# Editing an antibody Fv against a plasmid stabilization protein

The target is a plasmid stabilization protein from the Telluria group.

Target sequence: MRYKVRLADTARADIAELVAYVRQSFGEQAAHTTFKQLQAKFKLLHANPDLGAPLPQLQMLMVTQYRSYVIAPHTRFIYEIEENEKTIFMHLVYGARQDFESVCFSRLARAK

Starting Fv, with heavy and light chains each numbered sequentially: VH: QVQLQESGPGLVAPSQSLSITCTVSGFSLRDNGVNWVRQPPGKGLEWLGMIYLNGLIYYNSALKSRLSISKDNSKSQVFLKMNSLHTDDTARYYCARLRDDDSAYWGQGTTLTVSS VL: DIVLTQSPASLSASVGETVTITCRASGNIDDFLAWYQQKQGKSPQLLVYYADDRKDGVPSRFSGSGSGTQYSLKINSLQPDDFGSYYCQHQDILGITFGGGTKLEIK

Backbone model:
């Protein structure tokens, strides 16, 4: 079953920052490789929207619509599934060194 | 209501610089990026660059040595500057809020003529 | 960089005909492709996004299809208001690319 993948502006900015960091730190070829890996992960979600897991931290707070999908050891997509429109809405991309709860509440509240 | 409006000089001599201002309303530049696109008379659309909400900028690789994009969030303005103009830069210049979904808003464009 | 090759460059057709415009990407773009219509003197207008999703308000006679590197826009039962230029567009986080355009003229 195929779902559309749509990105919030903040998620788009997060990805752009990641790619720009890789370009600055490791060069243009590394940035292209990183971007291709991200596209592959989007394609997997496009075909399999349930690949991400519910977020236990948010479930404890009665927030149950969001899922987390690991795209690299330190990087995750946070998204929700809109079944009526067959759409995955990508809210943010975050790294392992960020405060998970703070990033999720700040970004998801702002993205709504 | 989302709107974008371009304002530019109209006519510029070769070798000089272009400055075009995009004034936006109905959305915040703190939360949205903006693209620049041009169209020479009778020709197709050419993307020039974009500025993201967080200030990151990407340029058309063929033109990046001559382009500069910036913004002022408080004035709701995005700026395009292009140096070393030549007659091939004659075009209609658009600013647009373009996304990979059903949200696409274009300004009406402003015409630049590069001529002696 | 992705290059979009659009064909045909120009096309003449009669009202009521069905036409197809194609867009070939130089590499896999994973359905990140949109179609725009531009009438003379006007800004481009979005018709289709994500390869096959029609924007609200766009007539159902417009349909997008394709995957990978090959994409098409089909216009069934051509109407007089459909003439103008059509562009495919690929957008990723690094930038935007447009096809060369197709000028659709009514016979």
């Amino acid at each position: 079953m195929r779902y559309k993948v749509r990105l919030a502006d903040t998620a788009r900015a997060d990805i752009a920052e990641l790619v720009a960091y890789v370009r600055q730190s490791f060069g243009e070829q590394a940035a292209h490789t990183t971007f291709k890996q991200l596209q592959a992960k989007f394609k997997l979600l496009h075909a399999n929207p349930d690949l991400g897991a519910p977020l236990p931290q948010l479930q404890m707070l009665m927030v149950t619509q969001y899922r987390s999908y690991v795209i690299a050891p330190h990087t995750r997509f946070i998204y929700e599934i809109e079944e009526n429109e067959k759409t995955i809405f990508m809210h943010l991309v975050y790294g392992a060194r960020q405060d998970f709860e703070s990033v999720c509440f700040s970004r998801l509240a702002r993205a709504k | 209501q989302v709107q974008l409006q371009e304002s530019g000089p109209g006519l510029v001599a070769p070798s000089q610089s272009l400055s075009i201002t995009c004034t936006v309303s109905g959305f915040s530049l703190r939360d949205n990026g903006v693209n620049w696109v041009r169209q020479p008379p009778g020709k197709g659309l050419e993307w020039l660059g974009m500025i993201y909400l967080n200030g990151l900028i990407y340029y058309n690789s063929a033109l990046k040595s001559r382009l500069s994009i910036s913004k002022d969030n408080s004035k709701s303005q995005v700026f395009l500057k292009m140096n070393s103009l030549h007659t091939d830069d004659t075009a209609r210049y658009y600013c647009a809020r373009l996304r990979d979904d059903d949200s696409a808003y274009w300004g009406q464009g402003t015409t630049l003529t590069v001529s002696s | 960089d992705i290059v979009l090759t659009q064909s045909p460059a120009s096309l003449s057709a009669s009202v009521g005909e069905t036409v197809t415009i194609t867009c070939r990407a130089s590499g896999n773009i994973d359905d990140f492709l949109a179609w725009y219509q531009q009438k003379q003197g006007k800004s481009p207008q979005l018709l289709v996004y994500y390869a096959d999703d029609r924007k609200d308000g766009v007539p159902s006679r417009f349909s997008g299809s394709g995957s990978g590197t090959q994409y098409s826009l089909k216009i069934n039962s051509l109407q007089p208001d459909d003439f103008g230029s059509y562009y495919c567009q690929h957008q990723d986080i690094l930038g935007i690319t447009f096809g060369g355009g197709t000028k659709l003229e009514i016979k």

All structures and binding outcomes here are computed predictions, not measurements.

## Variant 1

Does heavy N54K + light D31Y make a worse binder than the baseline, our starting design?

Prediction: Yes, it is expected to bind far worse, so the baseline stays.

Heavy N54 in CDR-H2 hydrogen-bonds to target E17, and light D31 in CDR-L1 forms a salt bridge with target R2. The variant cannot be placed reliably, so its contacts are unknown. Tyrosine lacks the charge that pairs with arginine, but either edit could be responsible.

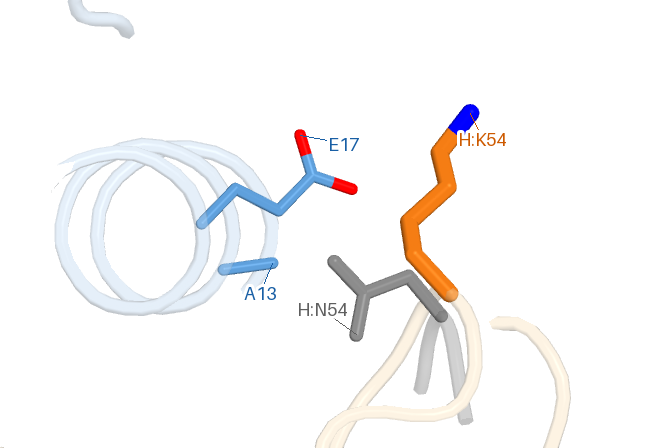
Heavy N54K on the baseline pose near target A13 and E17, with the old side chain gray, the new one orange and target residues blue. Here and below, any dashes link polar atoms that lie close in one sampled model; a bond that most other predictions lack is treated as absent in the text.

## Variant 2

Can heavy N32Y + light D30L be regarded as beneficial for engaging the target?

Prediction: No, the pair is inconsequential and is not kept.

In CDR-H1, heavy N32 only grazes target D9, whereas tyrosine rests against it. Light L30 still touches target K43 but gives up the salt bridge. Gains and losses may cancel, or neither may matter much.

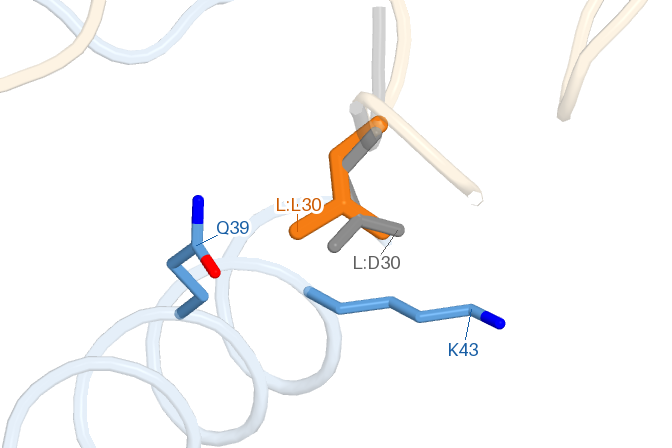
Light D30L with target Q39 and K43.

## Variant 3

Which label fits heavy L56H: beneficial, detrimental or neutral?

Prediction: Beneficial. This variant becomes the baseline.

Histidine lies against target A16 and E17, just as this CDR-H2 leucine does. A polar ring may suit the neighboring glutamate better, although the unchanged partners do not explain the gain. Among shifts elsewhere, light N28 gains a backbone hydrogen bond to target K43, and heavy Y58 loses its bond to the backbone of target A16.

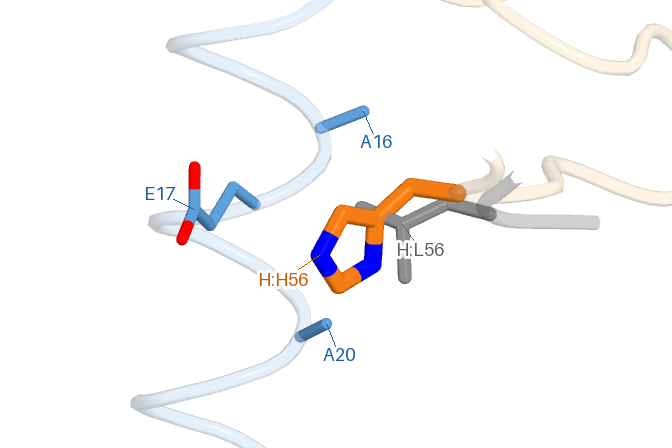
Heavy L56H with target A16, E17 and A20.

## Variant 4

True or false: heavy G33E + light D92N changes binding very little?

Prediction: False; modelled binding deteriorates sharply, and both edits are dropped.

Heavy G33 sits at the edge of target D9. Light D92 in CDR-L3 hydrogen-bonds to target Q39 and, through its backbone, to target R12. No dependable complex emerges for the variant. Glutamate could repel the target aspartate, but the light edit's share is unknown.

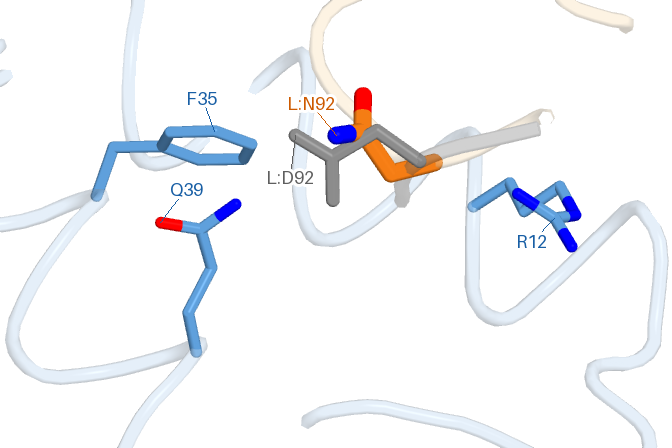
Light D92N on the baseline pose, with target R12, F35 and Q39.

## Variant 5

Is heavy Y52L likely to hurt the interaction?

Prediction: Yes, it is expected to hurt badly. The baseline keeps tyrosine.

Heavy Y52 in CDR-H2 lies across R12, A13 and A16 on a target helix. With leucine, the binding arrangement becomes uncertain. This lone edit suggests that a smaller, branched side chain cannot replace the broad aromatic ring.

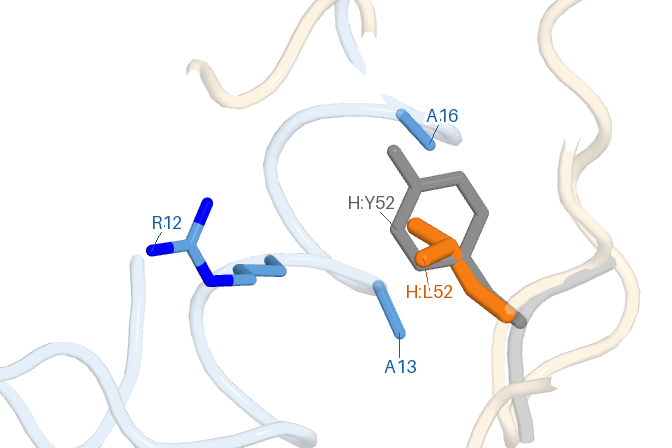
Heavy Y52L on the baseline pose, with target R12, A13 and A16.

## Variant 6

Suppose heavy N32D + light D30G were present. Would the Fv become a poorer binder?

Prediction: Yes, a far poorer one as modelled. Neither edit is kept.

Heavy N32 grazes target D9, while light D30 pairs with target K43 and touches target H46. The variant gives no trustworthy contacts. Variant 2 tolerates losing that salt bridge, so likelier causes are a new negative charge near target D9 or glycine's flexibility and missing side chain.

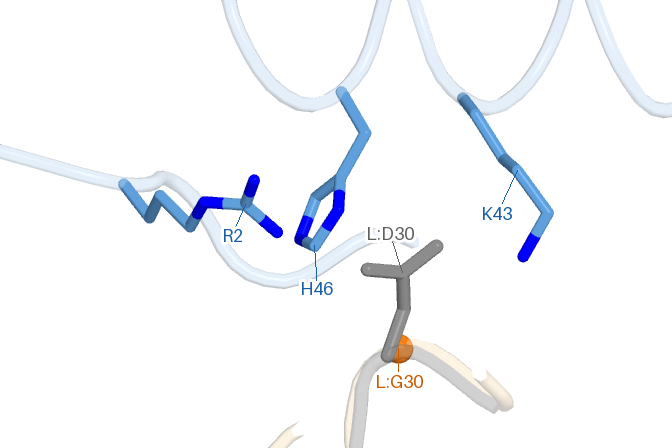
Light D30G on the baseline pose, with target R2, K43 and H46.

## Variant 7

Does the Fv bind worse than the baseline after light L94S?

Prediction: Yes, computed binding is much worse, so leucine stays.

Light L94 in CDR-L3 sits against a hydrophobic patch formed by target I15, A16, V19 and F35. The serine variant finds no convincing placement, probably because a short polar side chain leaves that patch poorly covered.

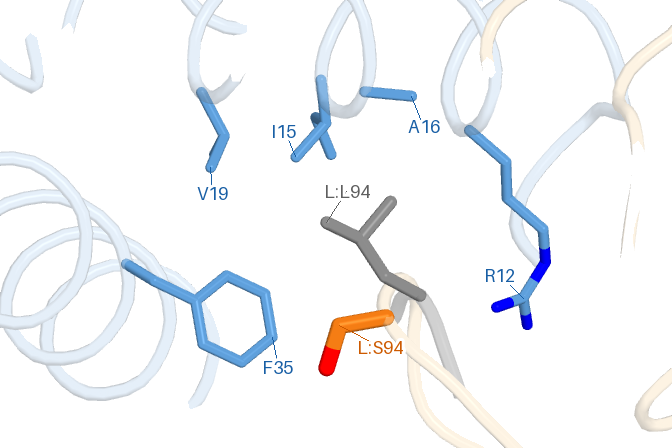
Light L94S on the baseline pose, with target R12, I15, A16, V19 and F35.

## Variant 8

Does heavy G33N + heavy Y58S benefit engagement of the target?

Prediction: Yes, it is beneficial, and both edits join the baseline.

Where glycine hardly reaches target D9, heavy N33 nestles against it and makes hydrogen bonds involving both backbones. Heavy D100 also gains a bond to the backbone of target L7. Heavy position 58 has no lasting target contact before or after. This points toward the asparagine, although no variant isolates it.

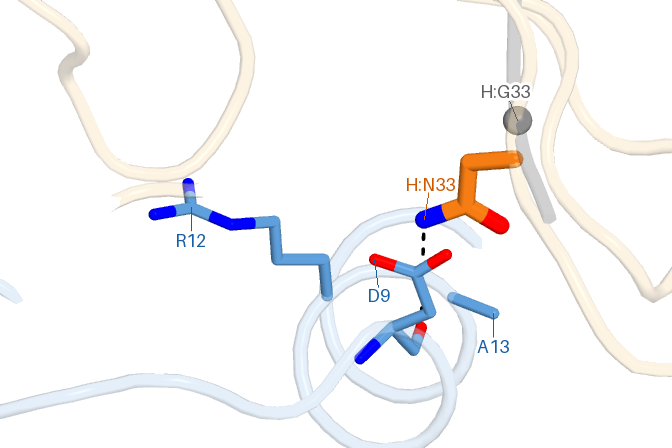
Heavy G33N with target D9, R12 and A13.

## Variant 9

Is light D53E beneficial, detrimental or neutral?

Prediction: Neutral, so the baseline is unchanged.

Either acid at this CDR-L2 position forms a salt bridge with target K4. The longer glutamate adds packing against the lysine without evident benefit, suggesting that this flexible partner accepts either length.

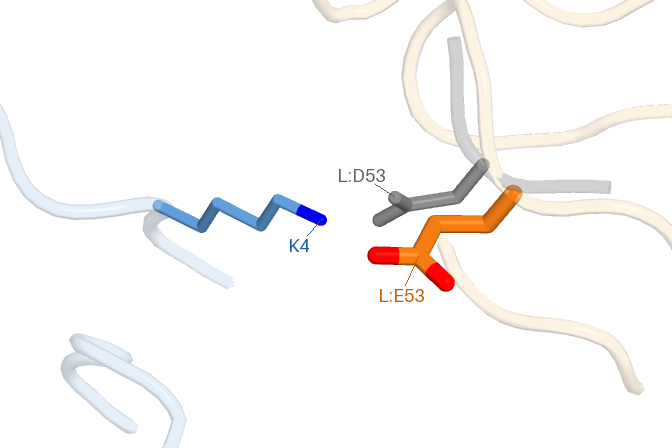
Light D53E with target K4.

## Variant 10

True or false: heavy N54H makes little difference to binding?

Prediction: False; binding is expected to deteriorate, and the edit is dropped.

Histidine preserves asparagine's packing against target A13 and the bond to its backbone, and also reaches target E17. Elsewhere, light D53 replaces heavy D101 in a salt bridge with target R6, and light D92 loses its bond to target Q39. The larger ring may disturb the wider fit.

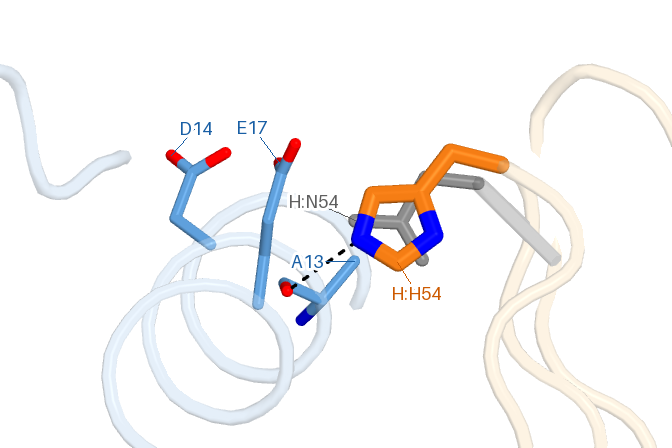
Heavy N54H with target A13, D14 and E17.

## Variant 11

Would you expect light D92Y + light L94F to hurt the interaction?

Prediction: Yes, it likely does. The baseline stands.

Light Y92 retains the backbone bond to target R12 but loses the hydrogen bond to target Q39. Light F94 covers the same hydrophobic patch as leucine, while light I93 loses touch with target L7. The added rings may crowd CDR-L3, though their effects cannot be separated.

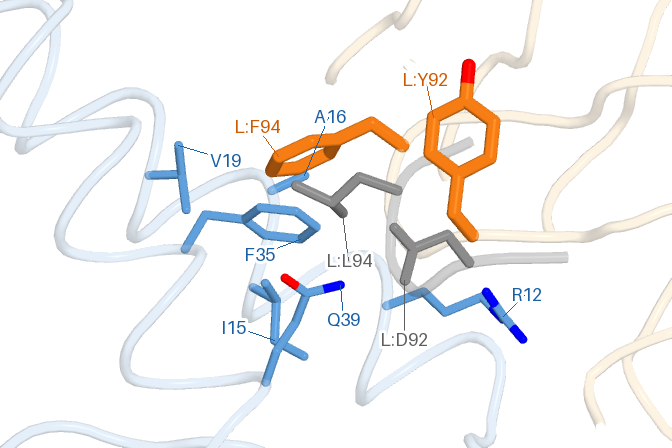
Light D92Y + light L94F with target R12, I15, A16, V19, F35 and Q39.

## Variant 12

With heavy Y52L + heavy N54M in place, would the Fv be a poorer binder?

Prediction: Yes, it is modelled as much poorer, and neither edit is kept.

In the baseline, heavy Y52 covers the target helix and heavy N54 bonds to the backbone of target A13. The variant has no reliable placement. Heavy Y52L is already very damaging alone, and methionine does not rescue it.

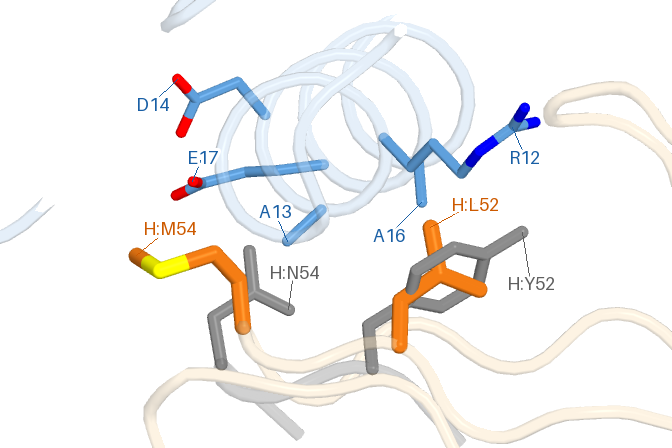
Heavy Y52L + heavy N54M on the baseline pose, with target R12, A13, D14, A16 and E17.

## Variant 13

Is binding worse than the baseline's after light F32N + light Q91L?

Prediction: No, computed binding is better. Both edits enter the baseline.

In CDR-L1, light F32 touches target V5, whereas asparagine makes no persistent contact. In CDR-L3, light L91 rests against target R12, as glutamine does. Elsewhere, heavy D100 gains a salt bridge with target R6, and light N28 and D30 engage target K43, while light D92 loses its bond to target Q39. The benefit may come from this resettling and cannot be assigned to either edit.

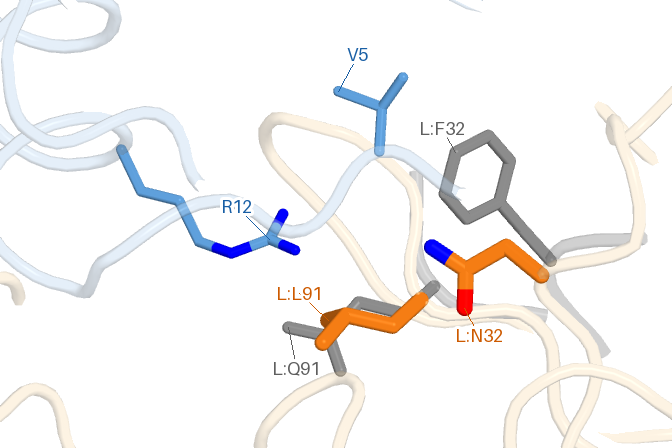
Light F32N + light Q91L with target V5 and R12.

## Variant 14

Can heavy N32G + heavy D101P be counted as beneficial?

Prediction: No, the pair is detrimental and is set aside.

Heavy position 32 stays on the fringe of target D9. In CDR-H3, proline still touches target R6 but cannot keep the salt bridge. Heavy R99 loses its bridge to target D9, and heavy D100 its bonds to target L7 and R12. Proline may reshape the loop, and new pairings such as heavy R97 with target D9 apparently do not compensate.

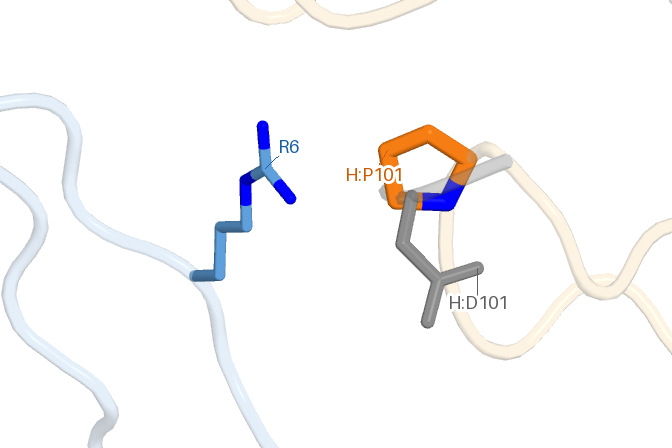
Heavy D101P with target R6.

## Variant 15

How would you label heavy D100E + light D52L: beneficial, detrimental or neutral?

Prediction: Neutral. Neither edit is carried forward.

Heavy E100 keeps the salt bridge with target R12 but loses the one with target R6 and the bond to the backbone of target L7. Light L52 in CDR-L2 gives up a bridge to target K4. Neighboring acids, heavy D101 and light D53, may cushion these losses.

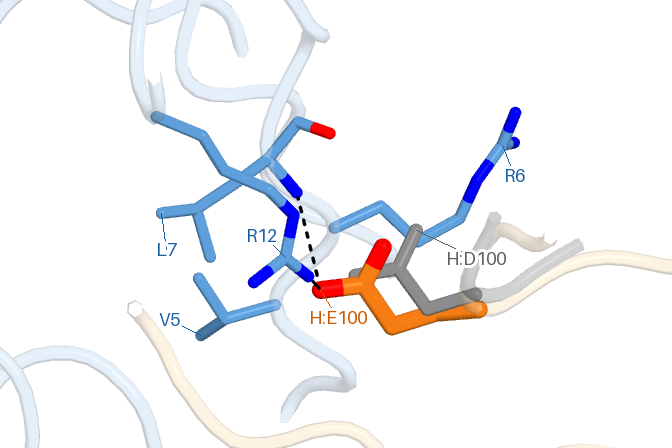
Heavy D100E with target V5, R6, L7 and R12.

## The best design

The overall best is variant 13, carrying heavy G33N + L56H + Y58S and light F32N + Q91L. It is predicted to bind far better than the start, with a confidently modelled interface.

Final sequence: VH: QVQLQESGPGLVAPSQSLSITCTVSGFSLRDNNVNWVRQPPGKGLEWLGMIYLNGHISYNSALKSRLSISKDNSKSQVFLKMNSLHTDDTARYYCARLRDDDSAYWGQGTTLTVSS VL: DIVLTQSPASLSASVGETVTITCRASGNIDDNLAWYQQKQGKSPQLLVYYADDRKDGVPSRFSGSGSGTQYSLKINSLQPDDFGSYYCQHLDILGITFGGGTKLEIK

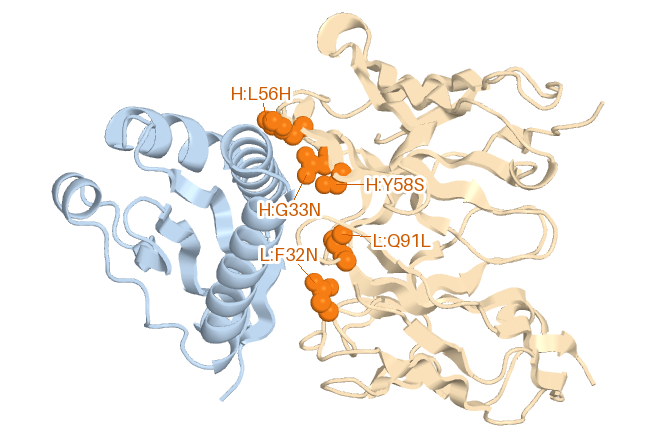
The final complex, with the target pale blue, the binder pale orange and side chains that differ from the start as orange spheres.

## What this target wants

Along the target helix from D9 to E17, the predictions favor aromatic heavy Y52, compact hydrogen-bonding heavy N54, and histidine over leucine at heavy 56. Heavy N33 supplies hydrogen bonds to target D9, though its benefit is seen only together with heavy S58. Likewise, light N32 and L91 are favored as a pair.

The hydrophobic patch around target I15, V19 and F35 is served by aliphatic light I93 and L94. Target K4, R6, R12 and K43 are met by acids at light 30, 52 and 53 and heavy 100 and 101, although not every salt bridge appears necessary.

The predictions argue most directly against leucine at heavy 52, serine at light 94 and histidine at heavy 54. Paired edits suggest, less certainly, avoiding acids beside target D9, proline at heavy 101 and aromatic bulk at light 92 and 94.